# A nanobody against a type I restriction enzyme R protein domain

The starting design is a 124-residue nanobody, modelled with its CDR2 loop lying across a strand and a neighbouring loop of the target, a type I restriction enzyme R protein N-terminal domain-containing protein from Desulfobacterales. Every structure and binding outcome here comes from prediction, and none from experiment.

Target sequence: MGKSHLILGTATDFITGQTVADTHDEQVRQKIAKLLVGKKGYAKTDITTRVPLSVTVDNDTGVVTLDFVIVLKDKAVMIVQFGPGDIVSRQRPLLAAARLLAPHVIPFAVISNGEDTHVMDVATGRVIGEGLDAIFSRDTLKEKIKVLPLLSLPEKKREGEQRILFCMEVLTERECATYVCKGC

Starting nanobody: QVQLVESGGGLVQAGGSLRLSCAASERISGNYDMGWFRQAPGKEREFVAAIKWVTGRTDYADSVKGRFTISRDNNKNTISLQMNSLKPEDTAVYYCAAVDTSKGTRFRDDADHWGQGTQVTVSS

In silico complex, binder last:
Amino acid sequence: MGKSHLILGTATDFITGQTVADTHDEQVRQKIAKLLVGKKGYAKTDITTRVPLSVTVDNDTGVVTLDFVIVLKDKAVMIVQFGPGDIVSRQRPLLAAARLLAPHVIPFAVISNGEDTHVMDVATGRVIGEGLDAIFSRDTLKEKIKVLPLLSLPEKKREGEQRILFCMEVLTERECATYVCKGC
Amino acid sequence: QVQLVESGGGLVQAGGSLRLSCAASERISGNYDMGWFRQAPGKEREFVAAIKWVTGRTDYADSVKGRFTISRDNNKNTISLQMNSLKPEDTAVYYCAAVDTSKGTRFRDDADHWGQGTQVTVSS
């Protein structure tokens, strides 16, 4: 088999209606999806799920998958990401992804493990809210982006973000206990 | 099935410009990358440019960077390729293409859907 031998169930993805694996992590992602639509006022069409981001360092390419990308007025403006375990350690790679996924810096990023949640301002790298209640509703997010200039990063800074994301996400997935991150 | 229809090809003098368009028959989901490949006679098909539908992030072959610009129009379900400073080496059939990236396929490597192609000819 091309992956670990798993006992698989299936579920229906709340946003897309597609069949997905029924794992504990997926159950938490589905609860987050239902929160975004049911409590925070997003339409399903505002949300794109499982968005791949290719990251290349020294001709080596990996892929990081982003759980939820919120699009308002044709602009990606918030990423909401599930990550099991310690969410503080997941902040930096998520900030890198938010700086790389679009031509502009995506201004807000959310990291949650289902119990703890941090809402971050990507431009400053600061946590600006804690808990699921702090995740911006659609109406609040619309108001915030009206007055927020969309920034872009110089290419040299984007290269640095790629190295960080590659080291922290791609190499970790490749069991990087035996690797030293060159160029990180 | 997604159908892709190209337009805008033609004959142009070196140094000139053309704008290609590609319309998709169905609304493109957010996990699609769309873009252009080209094939000159006797050569392999090569990547030209791509755009990630959900975010607008672009990617270009080195040979066209700075001269070509890919863009999208979500409302019209189209992409465009503005080709400036054209050279005879740009002469090729240009194919619009799309790939569902949720399965890990990168646009540079392959595509799921292809248009019929439009000829671009750049004269000396």
């Amino acid at each position: 088999m091309g992956k670990s031998h798993l006992i698989l169930g299936t579920a229906t993805d709340f946003i897309t209606g597609q069949t997905v694996a029924d794992t504990h992590d997926e159950q938490v992602r589905q609860k987050i999806a239902k929160l975004l639509v049911g409590k925070k006022g997003y339409a399903k069409t505002d949300i794109t799920t499982r968005v791949p981001l290719s990251v290349t360092v020294d001709n080596d390419t990996g892929v990081v998958t982003l759980d939820f990308v919120i699009v308002l007025k044709d602009k990606a403006v918030m990423i909401v990401q599930f990550g099991p375990g310690d969410i503080v350690s997941r902040q930096r790679p998520l900030l890198a992804a938010a700086r790389l996924l679009a031509p502009h810096v995506i201004p807000f990023a959310v990291i949650s493990n289902g119990e703890d949640t941090h809402v971050m301002d990507v431009a400053t790298g600061r946590v600006i809210g804690e808990g699921l209640d702090a995740i911006f509703s659609r109406d609040t997010l619309k108001e915030k982006i009206k007055v927020l200039p969309l920034l872009s990063l110089p290419e040299k800074k984007r290269e640095g973000e790629q190295r960080i994301l590659f080291c922290m996400e791609v190499l970790t997935e490749r069991e990087c206990a035996t690797y030293v991150c060159k160029g990180c | 099935q997604v159908q892709l229809v190209e337009s805008g090809g033609g004959l142009v003098q070196a140094g000139g410009s053309l704008r290609l368009s590609c319309a998709a028959s169905e609304r493109i989901s957010g996990n699609y990358d769309m873009g252009w490949f080209r094939q000159a006679p006797g050569k392999e098909r090569e990547f030209v440019a791509a755009i990630k539908w959900v975010t607008g992030r672009t990617d270009y072959a080195d040979s066209v960077k700075g001269r070509f610009t890919i863009s999208r129009d979500n409302n019209k379900n189209t992409i465009s390729l503005q080709m400036n400073s054209l050279k005879p080496e740009d002469t090729a059939v240009y194919y619009c293409a799309a790939v569902d990236t949720s399965k890990g396929t990168r646009f540079r490597d392959d595509a799921d859907h292809w248009g019929q192609g439009t000829q671009v000819t750049v004269s000396s």

Residues are numbered sequentially along each chain, not by an antibody scheme. The binder's Asn31, in CDR1, hydrogen-bonds to the backbone of target Thr49. In CDR2, Lys52, Thr55 and Arg57 bond to the backbones of target Pro52, Leu101 and Ser54, respectively, while Val54 rests on target Thr48. The framework residues Arg72 and Asn74 both bond to target Asp74.

Each candidate carries one mutation in the binder and is compared with the parent sequence, the best design up to that point.

## CDR2 and the target's Leu101 loop

Once Arg57→Leu is made, the interaction with the target is predicted to be greatly strengthened. Arginine bonds to the backbone of target Ser54 and lies against Leu101, but it also brings a positive charge close to target Arg158. Leucine gives up the bond and packs on both Leu101 and Ala102. Elsewhere, binder Lys52 gains contact with target Leu101, and binder Thr55 with target Ala76. Relief of charge repulsion and a snugger nonpolar fit probably both contribute. This candidate becomes the parent sequence.

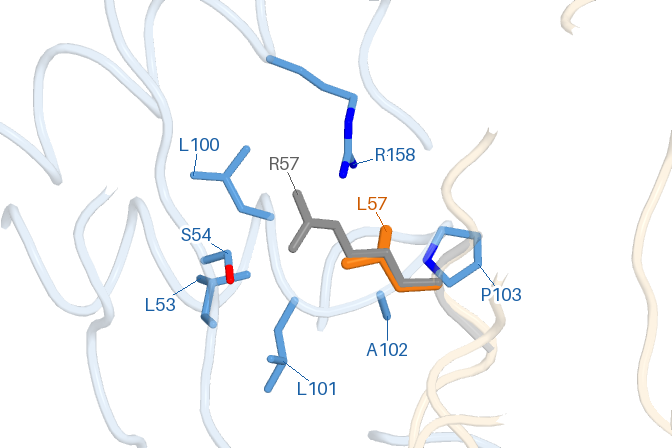
Arg57→Leu, with the old side chain in gray, the new one in orange and target residues, including Ser54, Leu101, Ala102 and Arg158, in blue. These views use one predicted model apiece and draw its polar contacts as dashes; the description keeps to bonds found in a majority of the models.

The binder bearing Thr55→Ser is predicted to hold the target far less well than the parent sequence. Threonine sits against target Ala76, Leu101 and Ala102 while bonding to the Leu101 backbone. Serine keeps the hydroxyl and lacks only a methyl group, yet no reliable pose emerges. The methyl may fill a small nonpolar space and steady the hydroxyl. Thr55 stays.

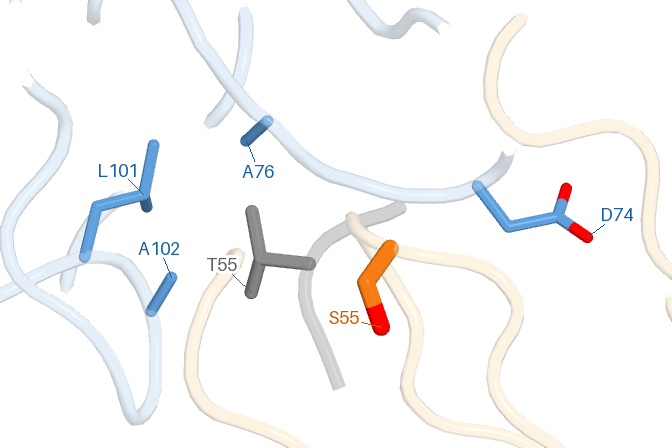
Thr55→Ser beside target Asp74, Ala76, Leu101 and Ala102.

## CDR3, CDR1 and the strand around target Pro52

Ser102→Arg, in CDR3, is classed by prediction as strongly affinity-reducing. The serine makes no consistent contact with the target, and the arginine candidate cannot be placed with confidence, so the contacts offer no explanation. A long, charged side chain might disturb the shape of the loop. The mutation is dropped.

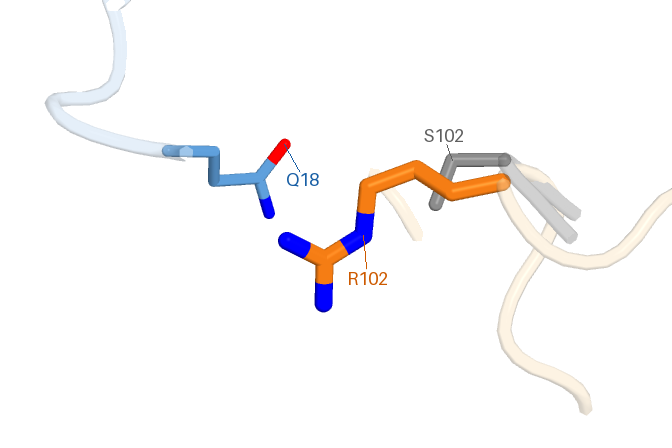
Ser102→Arg, laid onto the parent's pose, with target Gln18.

With Asn31→Ile on the binder, predicted binding falls far below that of the parent sequence. The asparagine hydrogen-bonds to the backbone of target Thr49, which an isoleucine side chain cannot do, and the new complex has no dependable arrangement. A branched hydrocarbon seems poorly suited to this polar stretch of backbone. Asn31 is retained.

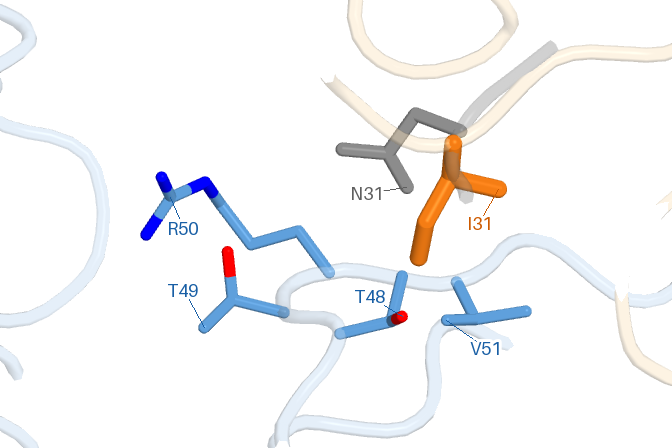
Asn31→Ile, laid onto the parent's pose, near target Thr48, Thr49, Arg50 and Val51.

Judged against the parent sequence, Thr101→Ile in CDR3 confers essentially no change in predicted binding. Threonine touches target Pro52, and isoleucine extends the contact to Val51. Meanwhile, binder Asn74 loses its hydrogen bond to target Asp74. The gain and loss may cancel, or both may be minor. Without an advantage, the mutation is not carried forward.

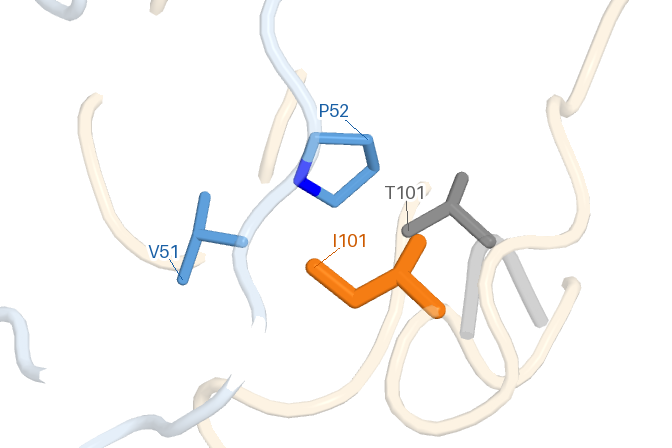
Thr101→Ile against target Val51 and Pro52.

Once Thr101→Ser is made, the modelled interaction is preserved at about the parent's level. Serine only grazes target Pro52, where threonine packs against it. Binder Asn31 gains a bond to the backbone of target Arg50 and a contact with Val51, while binder Val54 loses touch with that same valine. The threonine methyl apparently matters much less here than at position 55. The parent is unchanged.

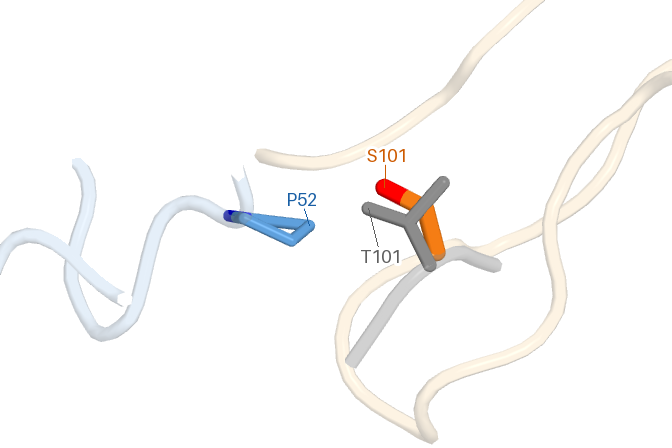
Thr101→Ser next to target Pro52.

## CDR2 and CDR1 between strand and loop

The binder bearing Lys52→Phe is expected to bind much more weakly than the parent sequence. Lysine bridges two parts of the target, bonding to the Pro52 backbone and leaning on Leu101. Phenylalanine is nonpolar enough for the leucine, but its side chain is rigid and cannot donate a hydrogen bond. The prediction settles on no clear pose, and Lys52 remains.

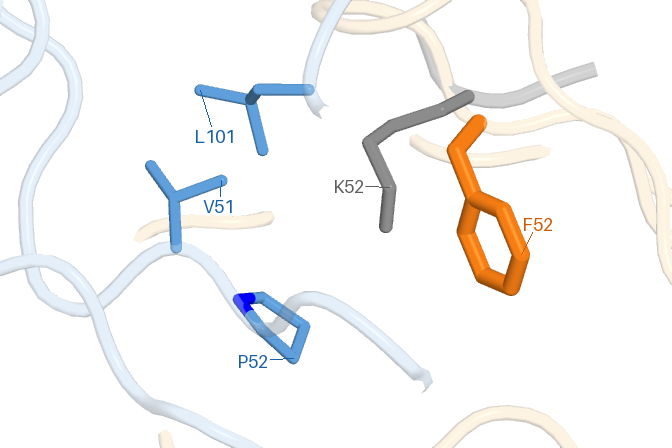
Lys52→Phe near target Val51, Pro52 and Leu101.

Thr55→Ile falls in the class of mutations predicted to reduce affinity sharply, and is discarded. Isoleucine branches like threonine, but replaces the hydroxyl with an ethyl group. No trustworthy complex results. The likely costs are the bond to the backbone of target Leu101 and crowding against Ala76 and Ala102.

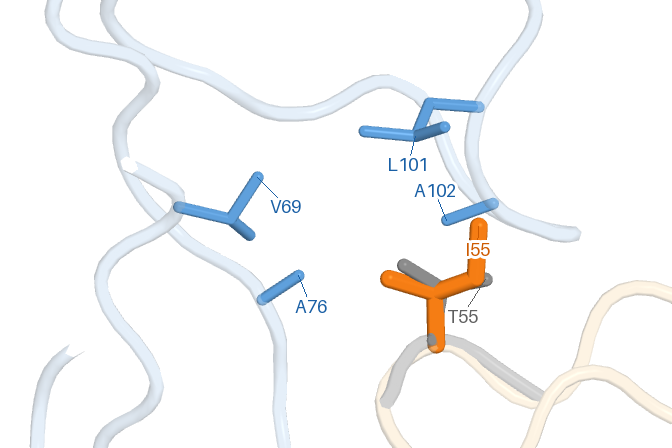
Thr55→Ile, laid onto the parent's pose, among target Val69, Ala76, Leu101 and Ala102.

Gly30→Leu on the binder sends computed binding far down relative to the parent sequence. This CDR1 glycine just brushes target Thr48, and with leucine the binder's position becomes uncertain. So slight a contact does not explain the loss. There may be no room for a side chain, or the loop may need backbone angles that glycine adopts most easily. Gly30 is kept.

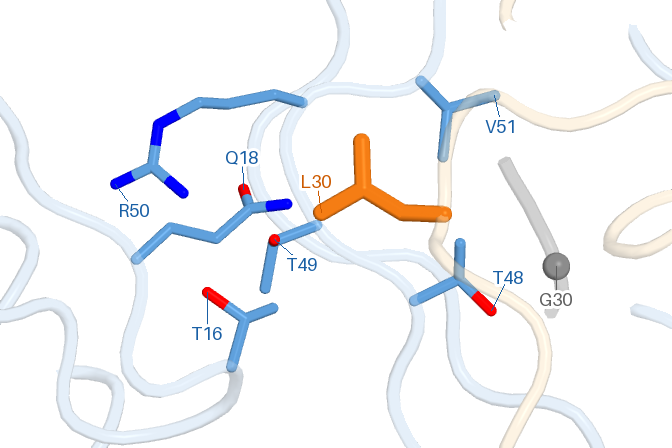
Gly30→Leu near target Thr16, Gln18 and Thr48 through Val51.

Judged against the parent sequence, Thr55→Tyr confers greatly diminished binding in the prediction and is set aside. No convincing pose replaces threonine's contacts with target Ala76, Leu101 and Ala102. Tyrosine has a hydroxyl, but carries it at the far end of a ring, probably too far out to reproduce the bond to the Leu101 backbone.

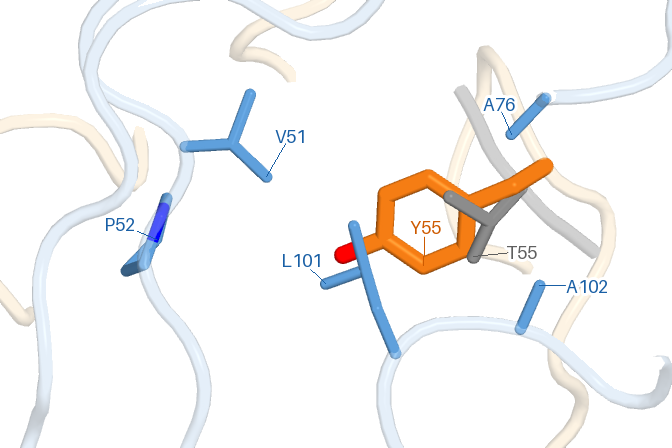
Thr55→Tyr with target Val51, Pro52, Ala76, Leu101 and Ala102.

Once Lys52→Trp is made, the predicted interaction is severely undermined. Tryptophan can donate a hydrogen bond, unlike phenylalanine, yet it too leaves the complex poorly defined. Its ring nitrogen presumably cannot reach the backbone of target Pro52 as lysine's amine does. Both aromatic results suggest a need for a slim, flexible donor, and lysine stays.

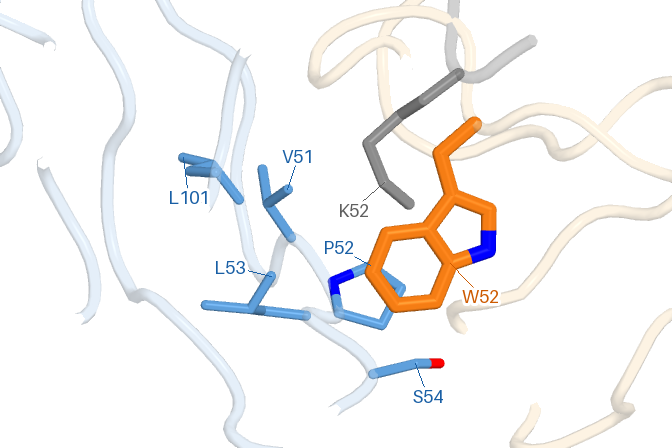
Lys52→Trp beside target Val51 through Ser54, and Leu101.

The binder bearing Leu57→Tyr is predicted to attach far more weakly than the parent sequence. Locally the model looks richer: tyrosine keeps leucine's contacts with target Leu101 and Ala102, adds Pro103, and hydrogen-bonds to Arg158 and the backbones of Leu100 and Ala102. Binder Arg27 also gains a bond and packing at target Thr45.

However, binder Lys52 loses both its bond to target Pro52 and its contact with Leu101, binder Val54 leaves target Val51, and binder Asp73 approaches the like-charged target Asp74. The ring appears to win its contacts by shifting the binder at the expense of the wider interface. Leu57 is retained.

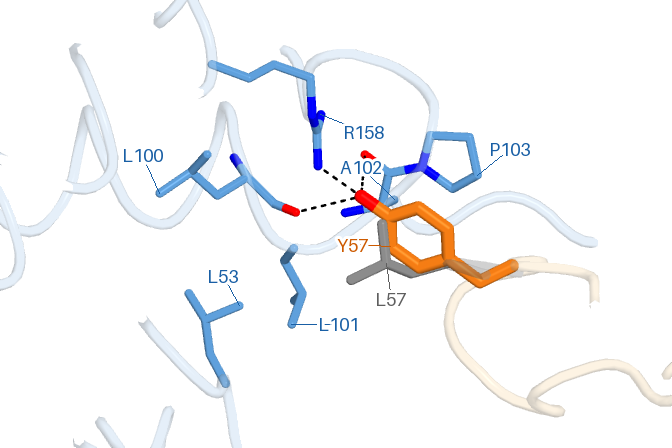
Leu57→Tyr with target Leu53, Leu100 through Pro103, and Arg158.

## CDR3 and the target strand from Thr48 to Pro52

Thr101→Trp is classed as affinity-enhancing in the prediction. Where threonine meets only target Pro52, the indole ring spreads across Thr48, Arg50, Val51 and Pro52. Serine and isoleucine make little difference at this position, so the benefit plausibly requires a side chain broad enough to cover this stretch of strand. The candidate, carrying both Leu57 and Trp101, becomes the parent sequence.

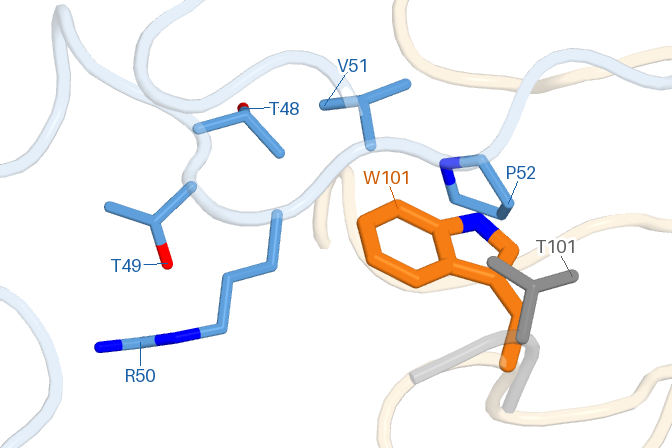
Thr101→Trp along target Thr48 through Pro52.

With Trp101→His on the binder, predicted binding is down against the new parent. Histidine still packs on target Val51 and Pro52, as isoleucine does, but no longer reaches Thr48 or Arg50. Its smaller, more polar ring suggests that aromatic character alone is not enough, and that coverage matters. Trp101 stays.

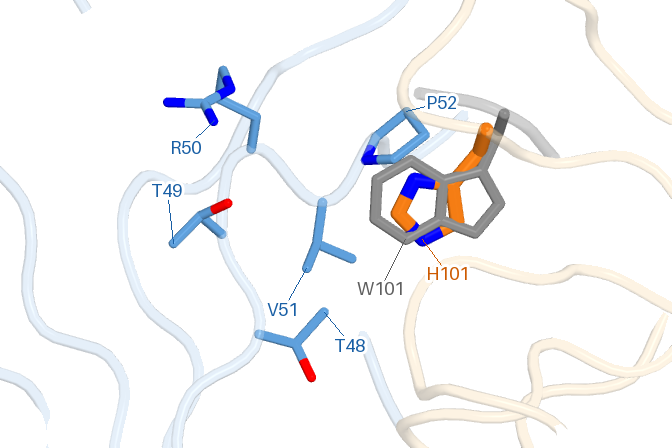
Trp101→His along target Thr48 through Pro52.

## CDR2 beside target Ala76 and Ala102

Judged against the parent sequence that now includes Trp101, Thr55→Tyr again confers much weaker predicted binding. Threonine still nestles against target Ala76, Leu101 and Ala102 in this parent, and tyrosine again yields no credible pose. The added CDR3 packing evidently cannot offset a ring at this site, and the mutation is dropped.

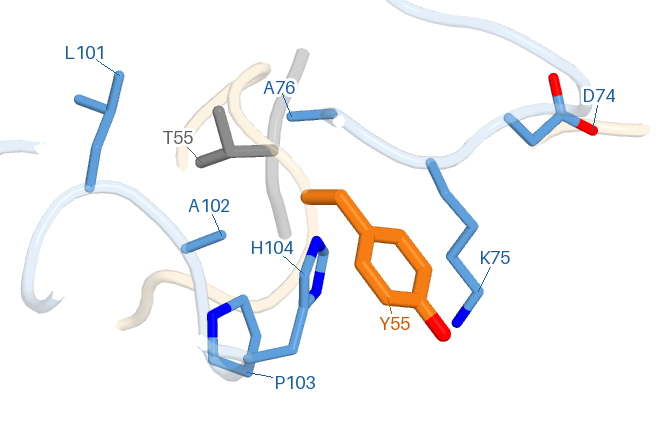
Thr55→Tyr, laid onto the parent's pose, near target Asp74 through Ala76 and Leu101 through His104.

Once Thr55→Arg is made, the computed interaction is drastically weakened, and the binder cannot be reliably positioned. Arginine has hydrogen-bond donors, but they sit at the end of a long, charged side chain. That is probably a poor match for the close, nonpolar surroundings that target Ala76, Leu101 and Ala102 give threonine. The parent is kept.

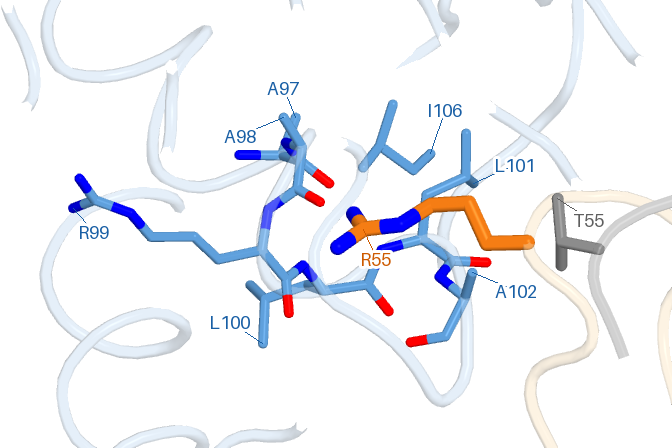
Thr55→Arg, laid onto the parent's pose, with target Ala97 through Ala102, and Ile106.

The binder bearing Thr55→Val is predicted to bind less well than the parent sequence, though the loss is milder than for the other replacements at this position. Valine has nearly threonine's shape and keeps the packing on target Ala76, Leu101 and Ala102, but the bond to the Leu101 backbone disappears. Read alongside serine, this suggests that the branched shape secures the fit and the hydroxyl adds to it. Threonine, which supplies both, remains.

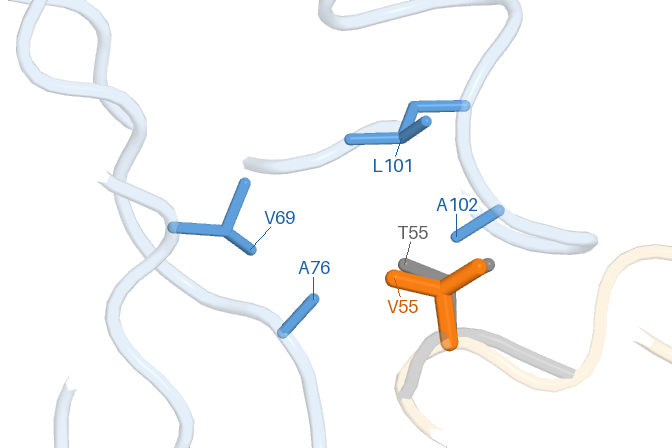
Thr55→Val among target Val69, Ala76, Leu101 and Ala102.

## The interface as a whole

The best design overall carries Arg57→Leu and Thr101→Trp. It is predicted to bind far better than the starting nanobody, although its modelled interface is only moderately confident.

Final nanobody: QVQLVESGGGLVQAGGSLRLSCAASERISGNYDMGWFRQAPGKEREFVAAIKWVTGLTDYADSVKGRFTISRDNNKNTISLQMNSLKPEDTAVYYCAAVDWSKGTRFRDDADHWGQGTQVTVSS

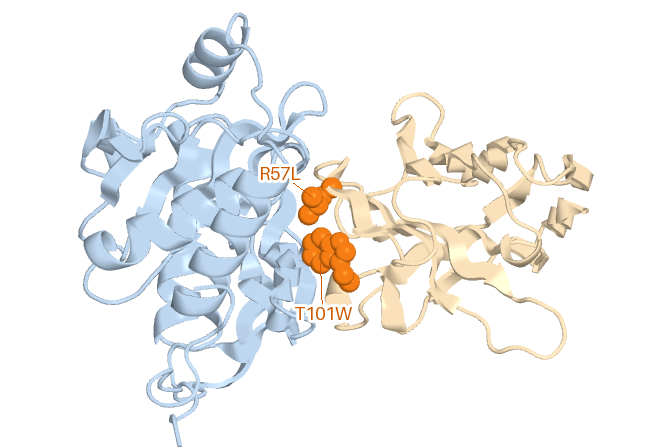
The final complex, with the target in pale blue, the binder in pale orange and the side chains changed from the start as orange spheres.

The predictions favor a binder that combines a close fit in CDR2 with broad coverage from CDR3. Position 55 is best served by threonine, small and branched, packing on target Ala76, Leu101 and Ala102 while bonding to the Leu101 backbone. Position 57 suits a medium-sized, uncharged aliphatic side chain, leucine, against target Leu101 and Ala102. Position 52 favors lysine's flexible reach to the backbone of target Pro52, and position 101 favors tryptophan's large ring over target Thr48, Arg50, Val51 and Pro52. Binder Val54 on target Thr48, and Arg72 and Asn74 at target Asp74, complete the interface but are untested by mutation.

The models disfavor aromatic rings at binder positions 52, 55 and 57, and positive charge close to target Arg158. They also argue against Leu30, Ile31 and Arg102, even though the original residues there are not among the final design's main contacts. Added bulk is favored only where it extends packing along the target strand and leaves the CDR2 hydrogen bonds intact.